# Side chains at the interface of a thioesterase minibinder

The surface covered by the binder combines exposed strands, an adjoining helical region and nearby loops, with aliphatic side chains lying close to several arginines. It belongs to the target, an acyl-CoA thioesterase from Bacteroidia, whose sequence here may represent just one domain. The binder is a minibinder of 93 residues.

Target sequence: MKDYFFELKMKVRDYECDAQGIVNNANYQHYMEHTRHEFILYRGIRFSELHEQGIDPVVARIALEYKSPLKGGDEFISKLNVRKEGIRYVFEQDIYRAEDERLCVKAVVECVCVIKGRLGTHEMFDKILE

Starting binder: GEEKEVTLYKFNEDDEEVLSVEIPKEELMKLVKKALESDEPVDFDYGNYTLSAFRFGNEVLIVVYAEEENSVVGQATYDNKKKEFKPARFPRF

Structure prediction before any mutation:
């Protein structure tokens, strides 16, 4: 059983689906992006303030595995963990269908800060690890 | 070949090119080679620019920062399998 730092319950919107009635794969990244932003806010970090101080977290690499599709009207739980590996902030983000807890998508999202043009880490952003 | 410079682009959120910069290929390759050998970022000064790189798997992420502009002016990825530079658009966090 995985322990997650944060989770968020969401619902598939009709316009996120393709003609077959299932979520277009690109929208899973949008769900994960939203979850990351809610998580850092939950940790007391305002994304705009990081930018104002010249600290820009960016996604450098993302790998997704699509296990089972979500359909229009489905509720799901978007869960995440994060760890630091060298200069990388590695988010493990998994999406589960709420009805049956079936794993729908697994992702690894590798992030780094750009700080006045230099790739690295910053203590203001490290607060997500506490 | 005869390619002496690499153009690195910066794109806005609408995928529109807003800036570009040309950096000698030789300088970028020095940076890339060092980044491929390291688990840490590599930073080079080149004139008014800071060049920063870090290895992610088989690719090297490259950022060009203009000190006078206090901003990133170009980005690229080096694909070590294909041995070529590609435009980079960092997905939103």

Every structure and binding effect described here is inferred by computation, not observed in an experiment.

At the start, the binder's sheet lies against target residues that include A60, I87, R88, V112 and the stretch from K116 to L119. The binder's tail reaches the helical region, where its last residue, F93, sits among target R36, H37, I40, F47, P57, F91, C111 and F125.

Each mutant is compared with the parent, meaning the best design so far. Its replacements, all in the binder, are carried forward only if it becomes the new parent.

## F54Q and F56M

Both phenylalanines sit on the binder's strand 4. F54 rests against target I87 and R88, and F56 against target A60, R88 and V112. By the model, the mutant is more likely to bind, and it becomes the parent.

Q54 keeps I87, while M56 keeps A60 and R88. Binder L61 gains contact with target A60, and binder V63 and V72 with target V114, although P41 and T50 lose some packing. Flexible side chains may let the sheet settle more closely, but neither replacement can be credited alone.

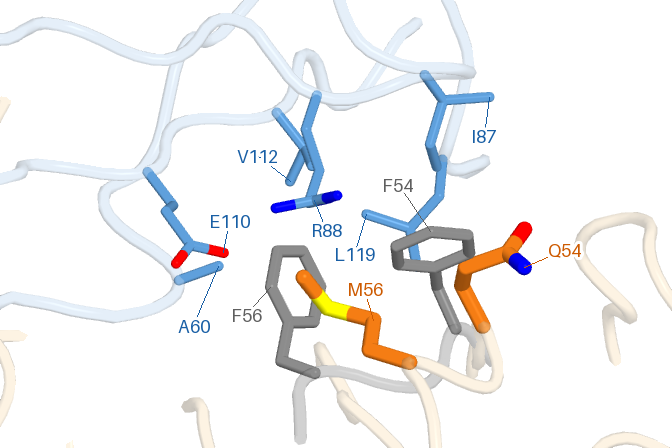
F54Q and F56M near target A60, I87, R88 and V112, with old side chains in gray, new ones in orange and target residues in blue. Only one of the repeated predictions is pictured each time, with dashes for its possible hydrogen bonds; the text counts only contacts that most of the models share.

## E59Q and V72Y

Binder E59, on strand 5, only grazes target R61, while binder V72, on strand 6, packs against target V114. The model makes this mutant much less likely to bind.

Q59 has no lasting target contact, and Y72 lies against target V58 instead of V114. Tyrosine may be too large for the valine's place, though the lost negative charge near R61 could also matter.

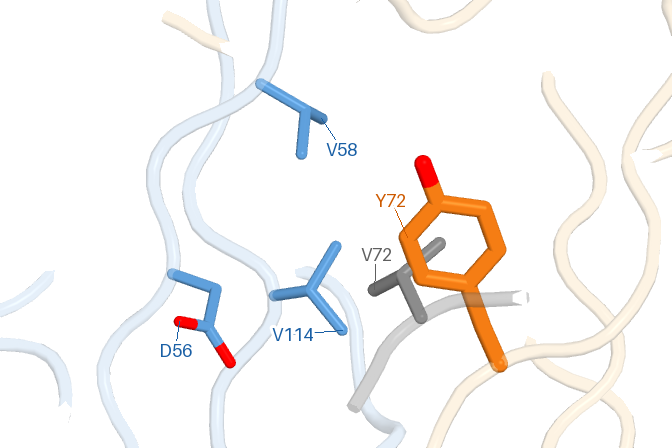
V72Y with target D56, V58 and V114.

## D14S and Q75F

The binder's loop residue D14 touches target H30. Binder Q75, on strand 6, lies against target V58 and hydrogen-bonds to the backbone of target V59. With both replaced, predicted binding becomes less likely.

Neither new residue holds a contact, and binder V72 loses target V114 amid other shifts in packing. Phenylalanine cannot supply glutamine's hydrogen bond, a plausible cost that cannot be separated from the change at position 14.

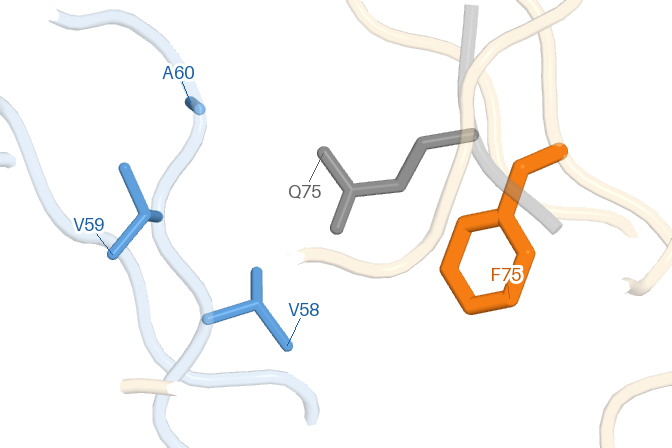
Q75F beside target V58, V59 and A60.

## E13D and L61W

Binder E13, in a loop, brushes target H30. Binder L61, on strand 5, fits among target A60, V112 and L119. This mutant is less likely to bind than the parent, according to the model.

D13 makes no stable contact. W61 keeps the leucine's partners and adds target V58, but binder V63 loses target V114 and binder Q75 loses its hydrogen bond. The large ring may gain its extra contact at its neighbors' expense.

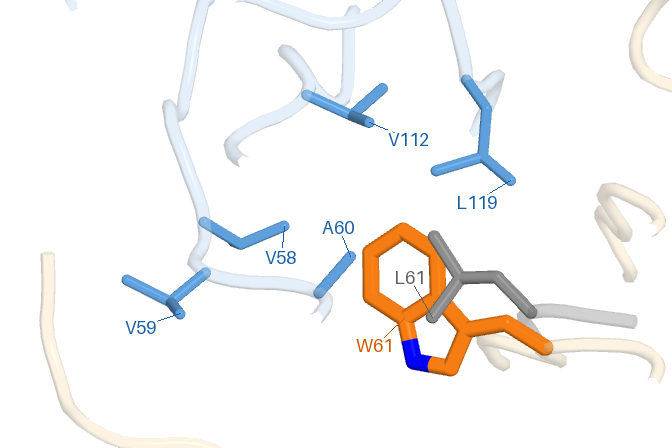
L61W among target V58, V59, A60, V112 and L119.

## F90E

F90, in the binder's tail, rests on target A60. The model rates the glutamate mutant more likely to bind, making it the new parent.

E90 lies along target V59, A60 and R61. Binder E59 now forms a salt bridge with R61, and the backbone of binder F93 gains a hydrogen bond to target R36. The salt bridge is not E90's own, so the benefit may come from removing a bulky ring and letting nearby residues settle.

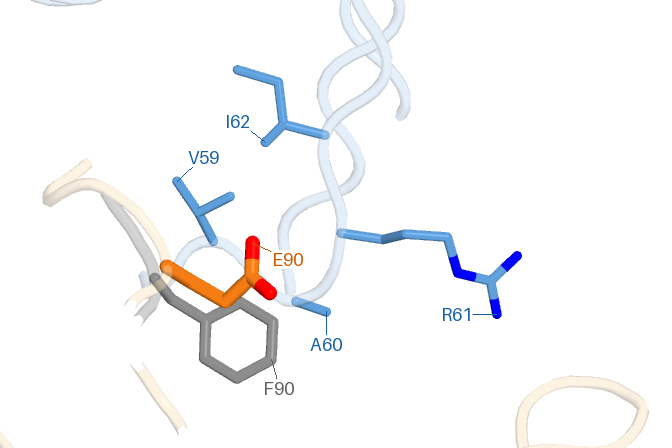
F90E alongside target V59, A60, R61 and I62.

## M56Y and R92E

Binder M56 packs against target A60 and R88, and its backbone hydrogen-bonds to target R61. In the tail, binder R92 forms a salt bridge with target E33 and a backbone hydrogen bond to target R36. The mutant is computed to be about as likely to bind as the parent, which stays in place.

Y56 keeps R88 and hydrogen-bonds to target E85, giving up A60 and R61. E92 keeps its backbone bond but places a negative charge near E33, as binder E13 now does too, while binder D14 hydrogen-bonds to target H30. Gains may offset losses, or the salt bridge may contribute little.

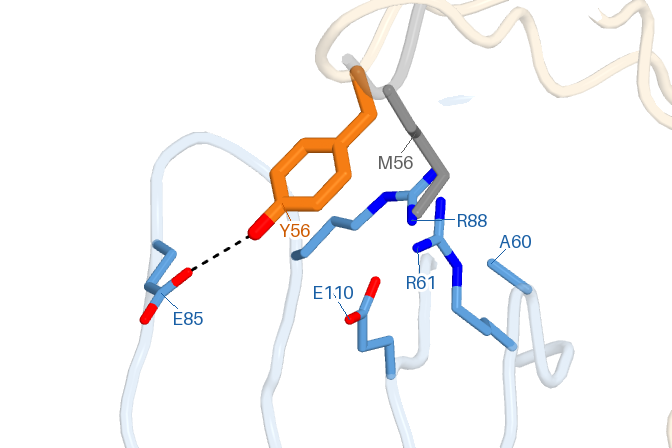
M56Y with target A60, R61, E85, R88 and E110.

## T50Q and S52L

On the binder's strand 4, T50 just reaches target G117. Binder S52 sits against target R118 and L119 and hydrogen-bonds to the L119 backbone. The pair of replacements leaves the design less likely to bind, by the model.

Q50 remains marginal. L52 touches target V114 and G117 through L119, but the hydrogen bond is gone. Binder L61 and V63 both lose L119, and V63 also loses V114. Leucine probably crowds a spot suited to a small hydroxyl-bearing residue.

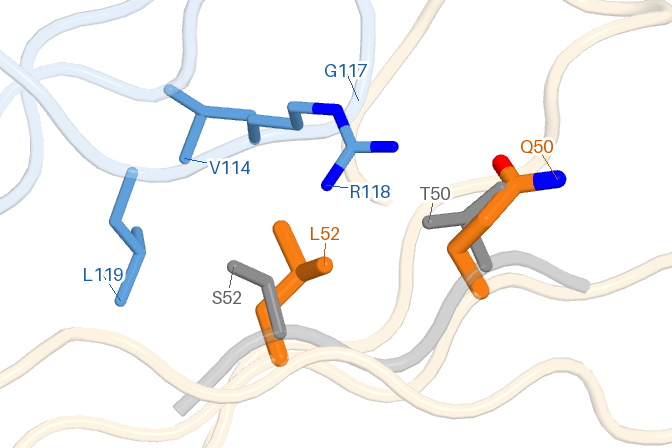
T50Q and S52L near target V114, G117, R118 and L119.

## E90A

Binder E90 runs along target V59, A60 and R61. Trimming it to alanine leaves the predicted likelihood of binding essentially unchanged, and the parent keeps glutamate.

A90 touches only V59. Since the charge and the other contacts appear dispensable, the earlier gain at this position probably owes more to losing phenylalanine than to acquiring glutamate.

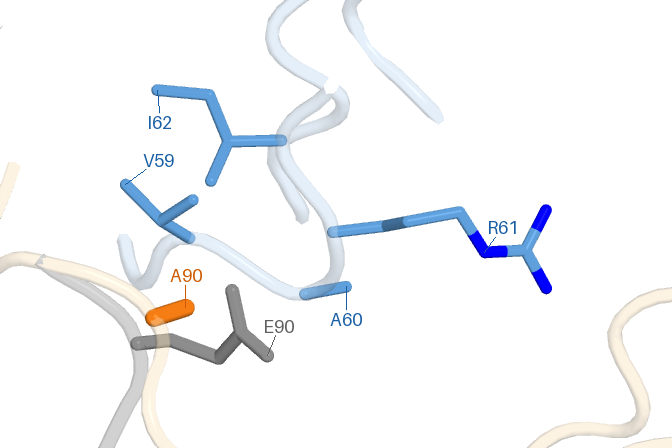
E90A beside target V59, A60, R61 and I62.

## T50V

Binder T50 has only a glancing contact with target G117. With valine there, the model finds binding neither more nor less likely, so threonine stays.

V50 packs against target G117 and R118. Valine resembles threonine in shape, with a methyl in place of the hydroxyl, and the added packing at this edge seems to count for little.

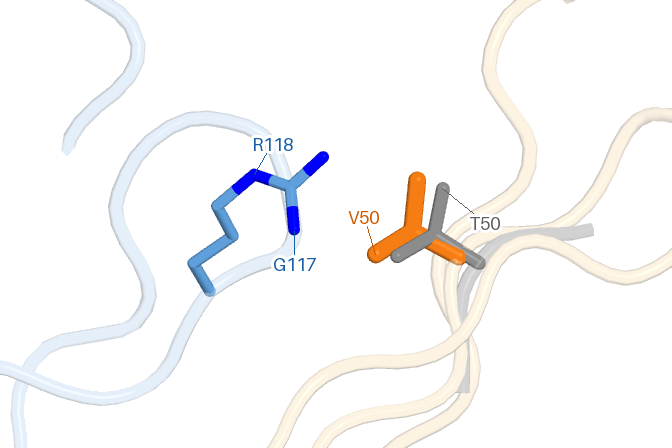
T50V next to target G117 and R118.

## E59P

Binder E59, on strand 5, forms a salt bridge with target R61. Proline here makes the design far less likely to bind, in the model's estimate.

P59 has no sustained target contact. Besides removing the charge, proline restricts the backbone and lacks the amide hydrogen used in strand pairing. Either the lost ion pair or a distorted strand could explain the drop.

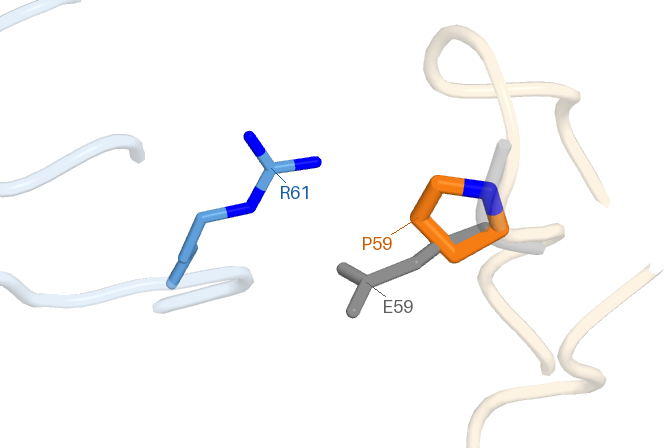
E59P with target R61.

## D43G and S52V

Binder D43, on strand 3, packs against target R118 and forms a salt bridge with it. Binder S52 touches R118 and target L119 and hydrogen-bonds to the latter's backbone. Binding is predicted to be much less likely for this mutant.

G43 loses contact, and V52 keeps only packing against L119. Binder L61 also loses target V112 and L119, and binder E90 loses target V59. Removing two polar anchors from one target loop plausibly loosens the wider interface, though their shares are unknown.

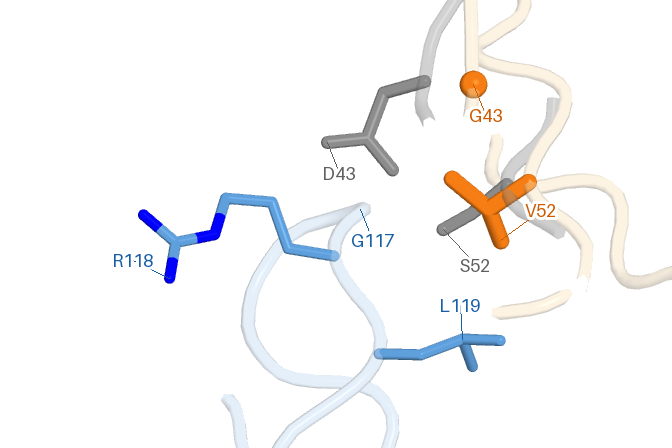
D43G and S52V near target G117, R118 and L119.

## D43E and E90F

Binder D43 pairs with target R118, while binder E90 lies along target V59, A60 and R61. By the model, this combination is far less likely to bind.

E43 keeps the salt bridge, and F90 touches only target V58. Binder T50, E67 and P91 gain polar interactions, but S52 and L61 lose packing. The returning phenylalanine is a suspect, since removing it alone was favorable, yet the longer acid may also displace the sheet.

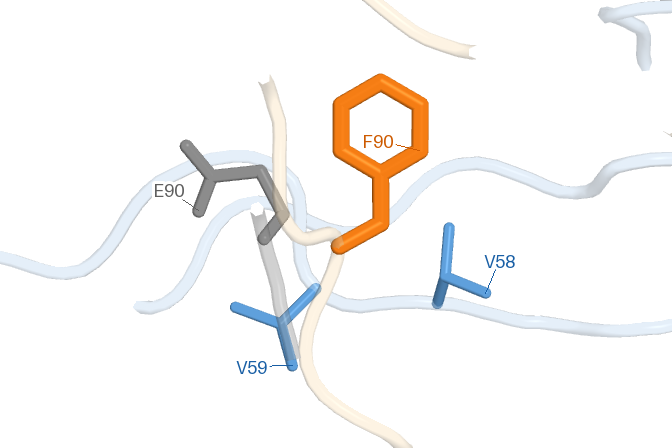
E90F near target V58 and V59, with the old binder laid onto the new pose.

## K33N and Q54Y

Binder K33, on helix 1, has no regular contact with the target, and binder Q54 touches target I87. The resulting design is more likely to bind, by the model, and takes over as parent.

N33 also stays out of contact, while Y54 packs against both I87 and target R88. An aromatic ring can cover an isoleucine and the aliphatic stem of an arginine together. That makes Y54 the likelier contributor, although an indirect effect of N33 is not excluded.

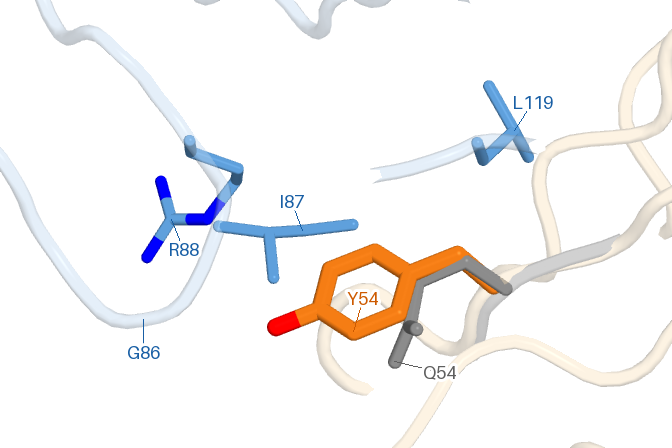
Q54Y with target G86, I87, R88 and L119.

## D43F and Y65Q

Binder D43 holds its salt bridge to target R118, and binder Y65, on strand 5, lies over target K116 and G117. The computed chance of binding falls sharply for this mutant.

F43 packs against R118 and target L119 but cannot form an ion pair. Q65 touches G117 and hydrogen-bonds to its backbone, leaving K116. The new contacts apparently do not make up for losing the charge, the tyrosine ring or both.

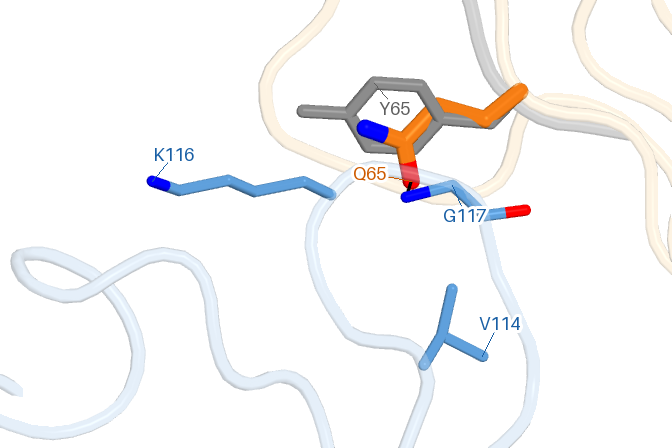
Y65Q beside target V114, K116 and G117.

## N70H

Binder N70, on strand 6, skims target H51. The histidine mutant is about equally likely to bind in the model, and it is not carried forward.

H70 also only skims H51, suggesting that this position is too peripheral for a ring to add much.

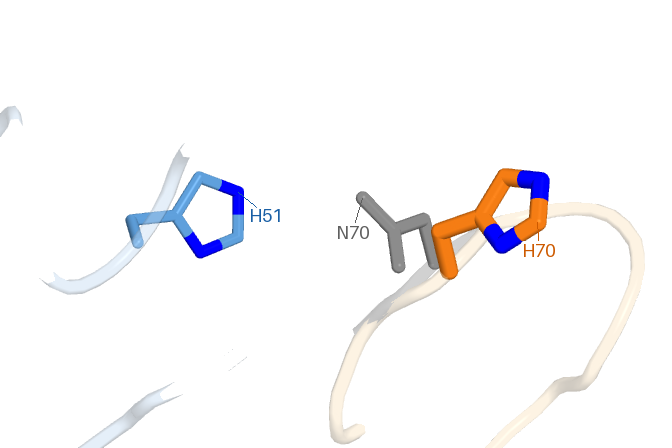
N70H near target H51.

## N70D

The same binder asparagine, at the edge of target H51, now becomes aspartate. The model sees no real change in how likely binding is, and the parent stands.

D70 makes the same faint contact. Amide, ring and acid all fare alike, so side-chain chemistry seems to matter little here.

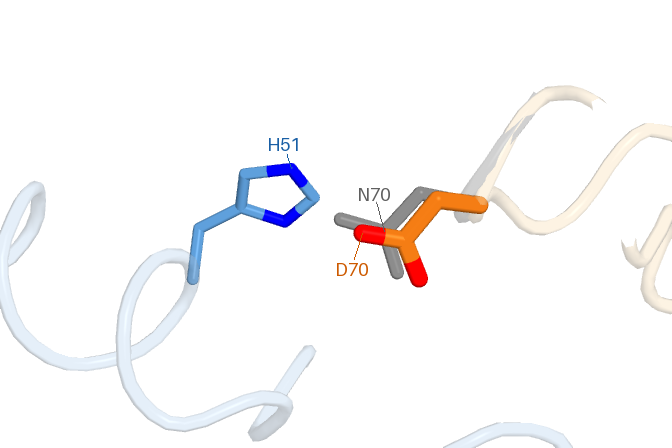
N70D near target H51.

## Y54G and L61I

Binder Y54 covers target I87 and R88, and binder L61 contacts target A60, V112 and L119. The model judges the mutant less likely to bind.

G54 barely reaches I87 and L119, and I61 loses L119. Binder M56 picks up I87 while losing its packing with target R61 and E110. Both replacements plausibly thin the hydrophobic contact, one by deleting a ring and the other by moving a branch closer to the backbone.

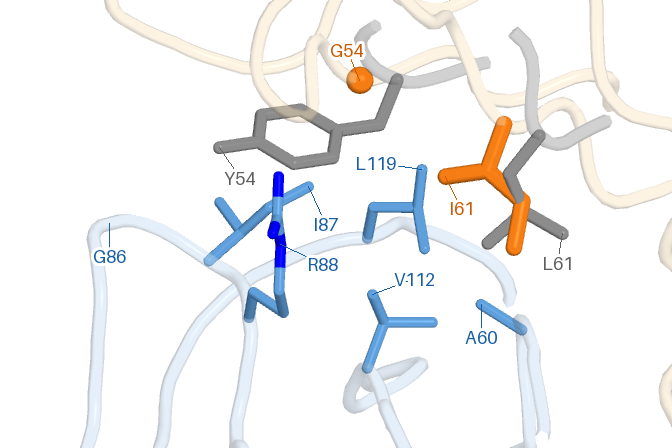
Y54G and L61I with target A60, G86, I87, R88, V112 and L119.

## P41Q and E90K

The binder's loop residue P41 packs against target I87 and L119, while binder E90 touches target V59 and A60. Here the prediction shifts toward being less likely to bind.

Q41 keeps only L119, K90 holds no contact, and binder P91 loses target Q29 and V59. Because alanine is tolerated at 90, losing the acid is an unlikely explanation. A positive charge near target R61 may unsettle the tail, or the proline at 41 may be missed.

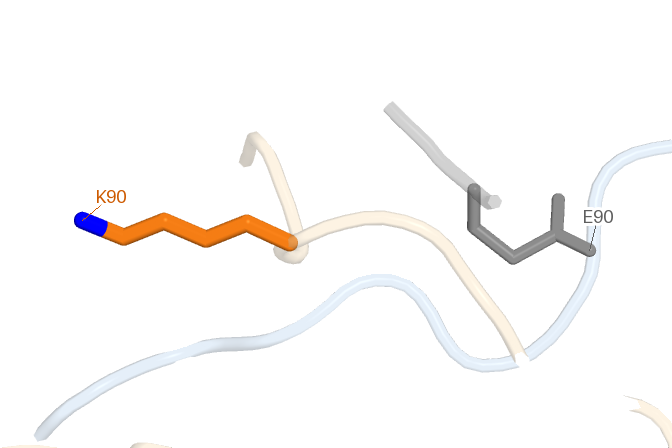
E90K, with the old binder laid onto the new pose and no target residue close enough to draw.

## D43E and L61Y

Binder D43 is paired with target R118, and binder L61 sits among target A60, V112 and L119. Compared with the parent, this design is less likely to bind, by the model.

E43 preserves the salt bridge, and Y61 adds target V58. Binder S52 switches its hydrogen bond from the L119 backbone to that of target G117, and binder Q75 loses its bond to target V59. That loss also accompanied W61, suggesting that a large ring here disturbs Q75, though E43 may share the cost.

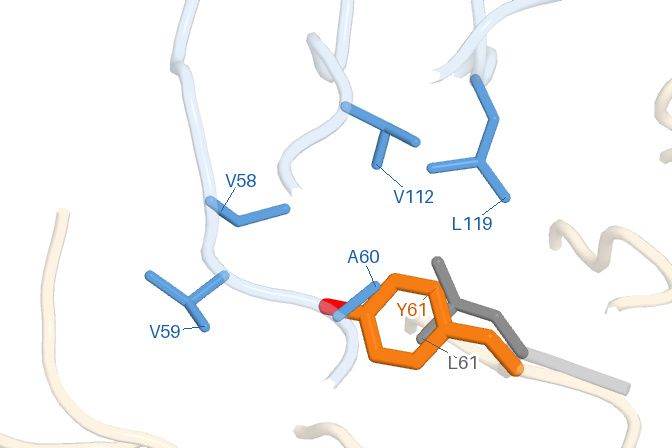
L61Y among target V58, V59, A60, V112 and L119.

## The final design

The best design overall is the parent produced by K33N and Q54Y. Relative to the start it carries K33N, F54Y, F56M and F90E. The model rates it far more likely to bind than the starting design and is confident in its interface.

Final binder: GEEKEVTLYKFNEDDEEVLSVEIPKEELMKLVNKALESDEPVDFDYGNYTLSAYRMGNEVLIVVYAEEENSVVGQATYDNKKKEFKPAREPRF

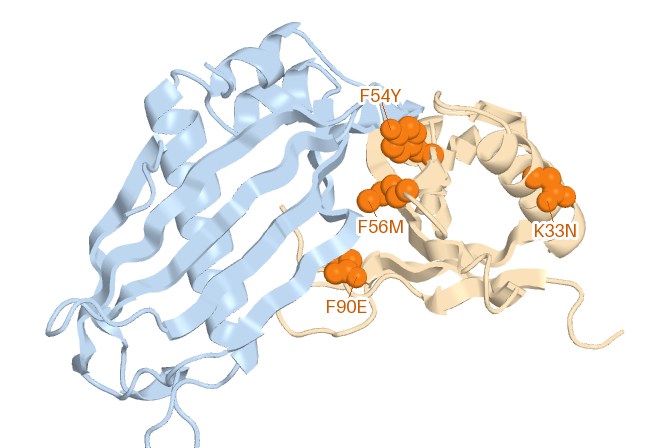
The whole final complex, with the target in pale blue, the binder in pale orange and side chains that differ from the start as orange spheres.

## What this target wants from a binder

The predictions favor nonpolar side chains of moderate size at the center of the binder's sheet: L61 against target A60, V112 and L119, with V63 and V72 against target V114. Beside them, binder M56 and an aromatic Y54 cover the region around target I87 and R88, with P41 also on I87. Binder F93 fills a largely hydrophobic site at the helices, though its importance is inferred from contacts alone.

Around this core, the predictions favor well-placed polar groups. Binder D43 pairs with target R118, and binder E59 with target R61. The small S52 and the longer Q75 hydrogen-bond to the backbones of target L119 and V59, while binder Y65 covers target K116 and G117. Most of these preferences rest on paired replacements and remain tentative.

Position 90 accepts glutamate or alanine, and positions 50 and 70 tolerate the changes tried. The predictions argue against phenylalanine at 90 and proline at 59 and, less directly, against large rings at 61 or 72, nonpolar residues at 43, 52 or 75, and lysine at 90. They favor side chains that leave their neighbors' packing and hydrogen bonds intact over those that simply touch more of the target.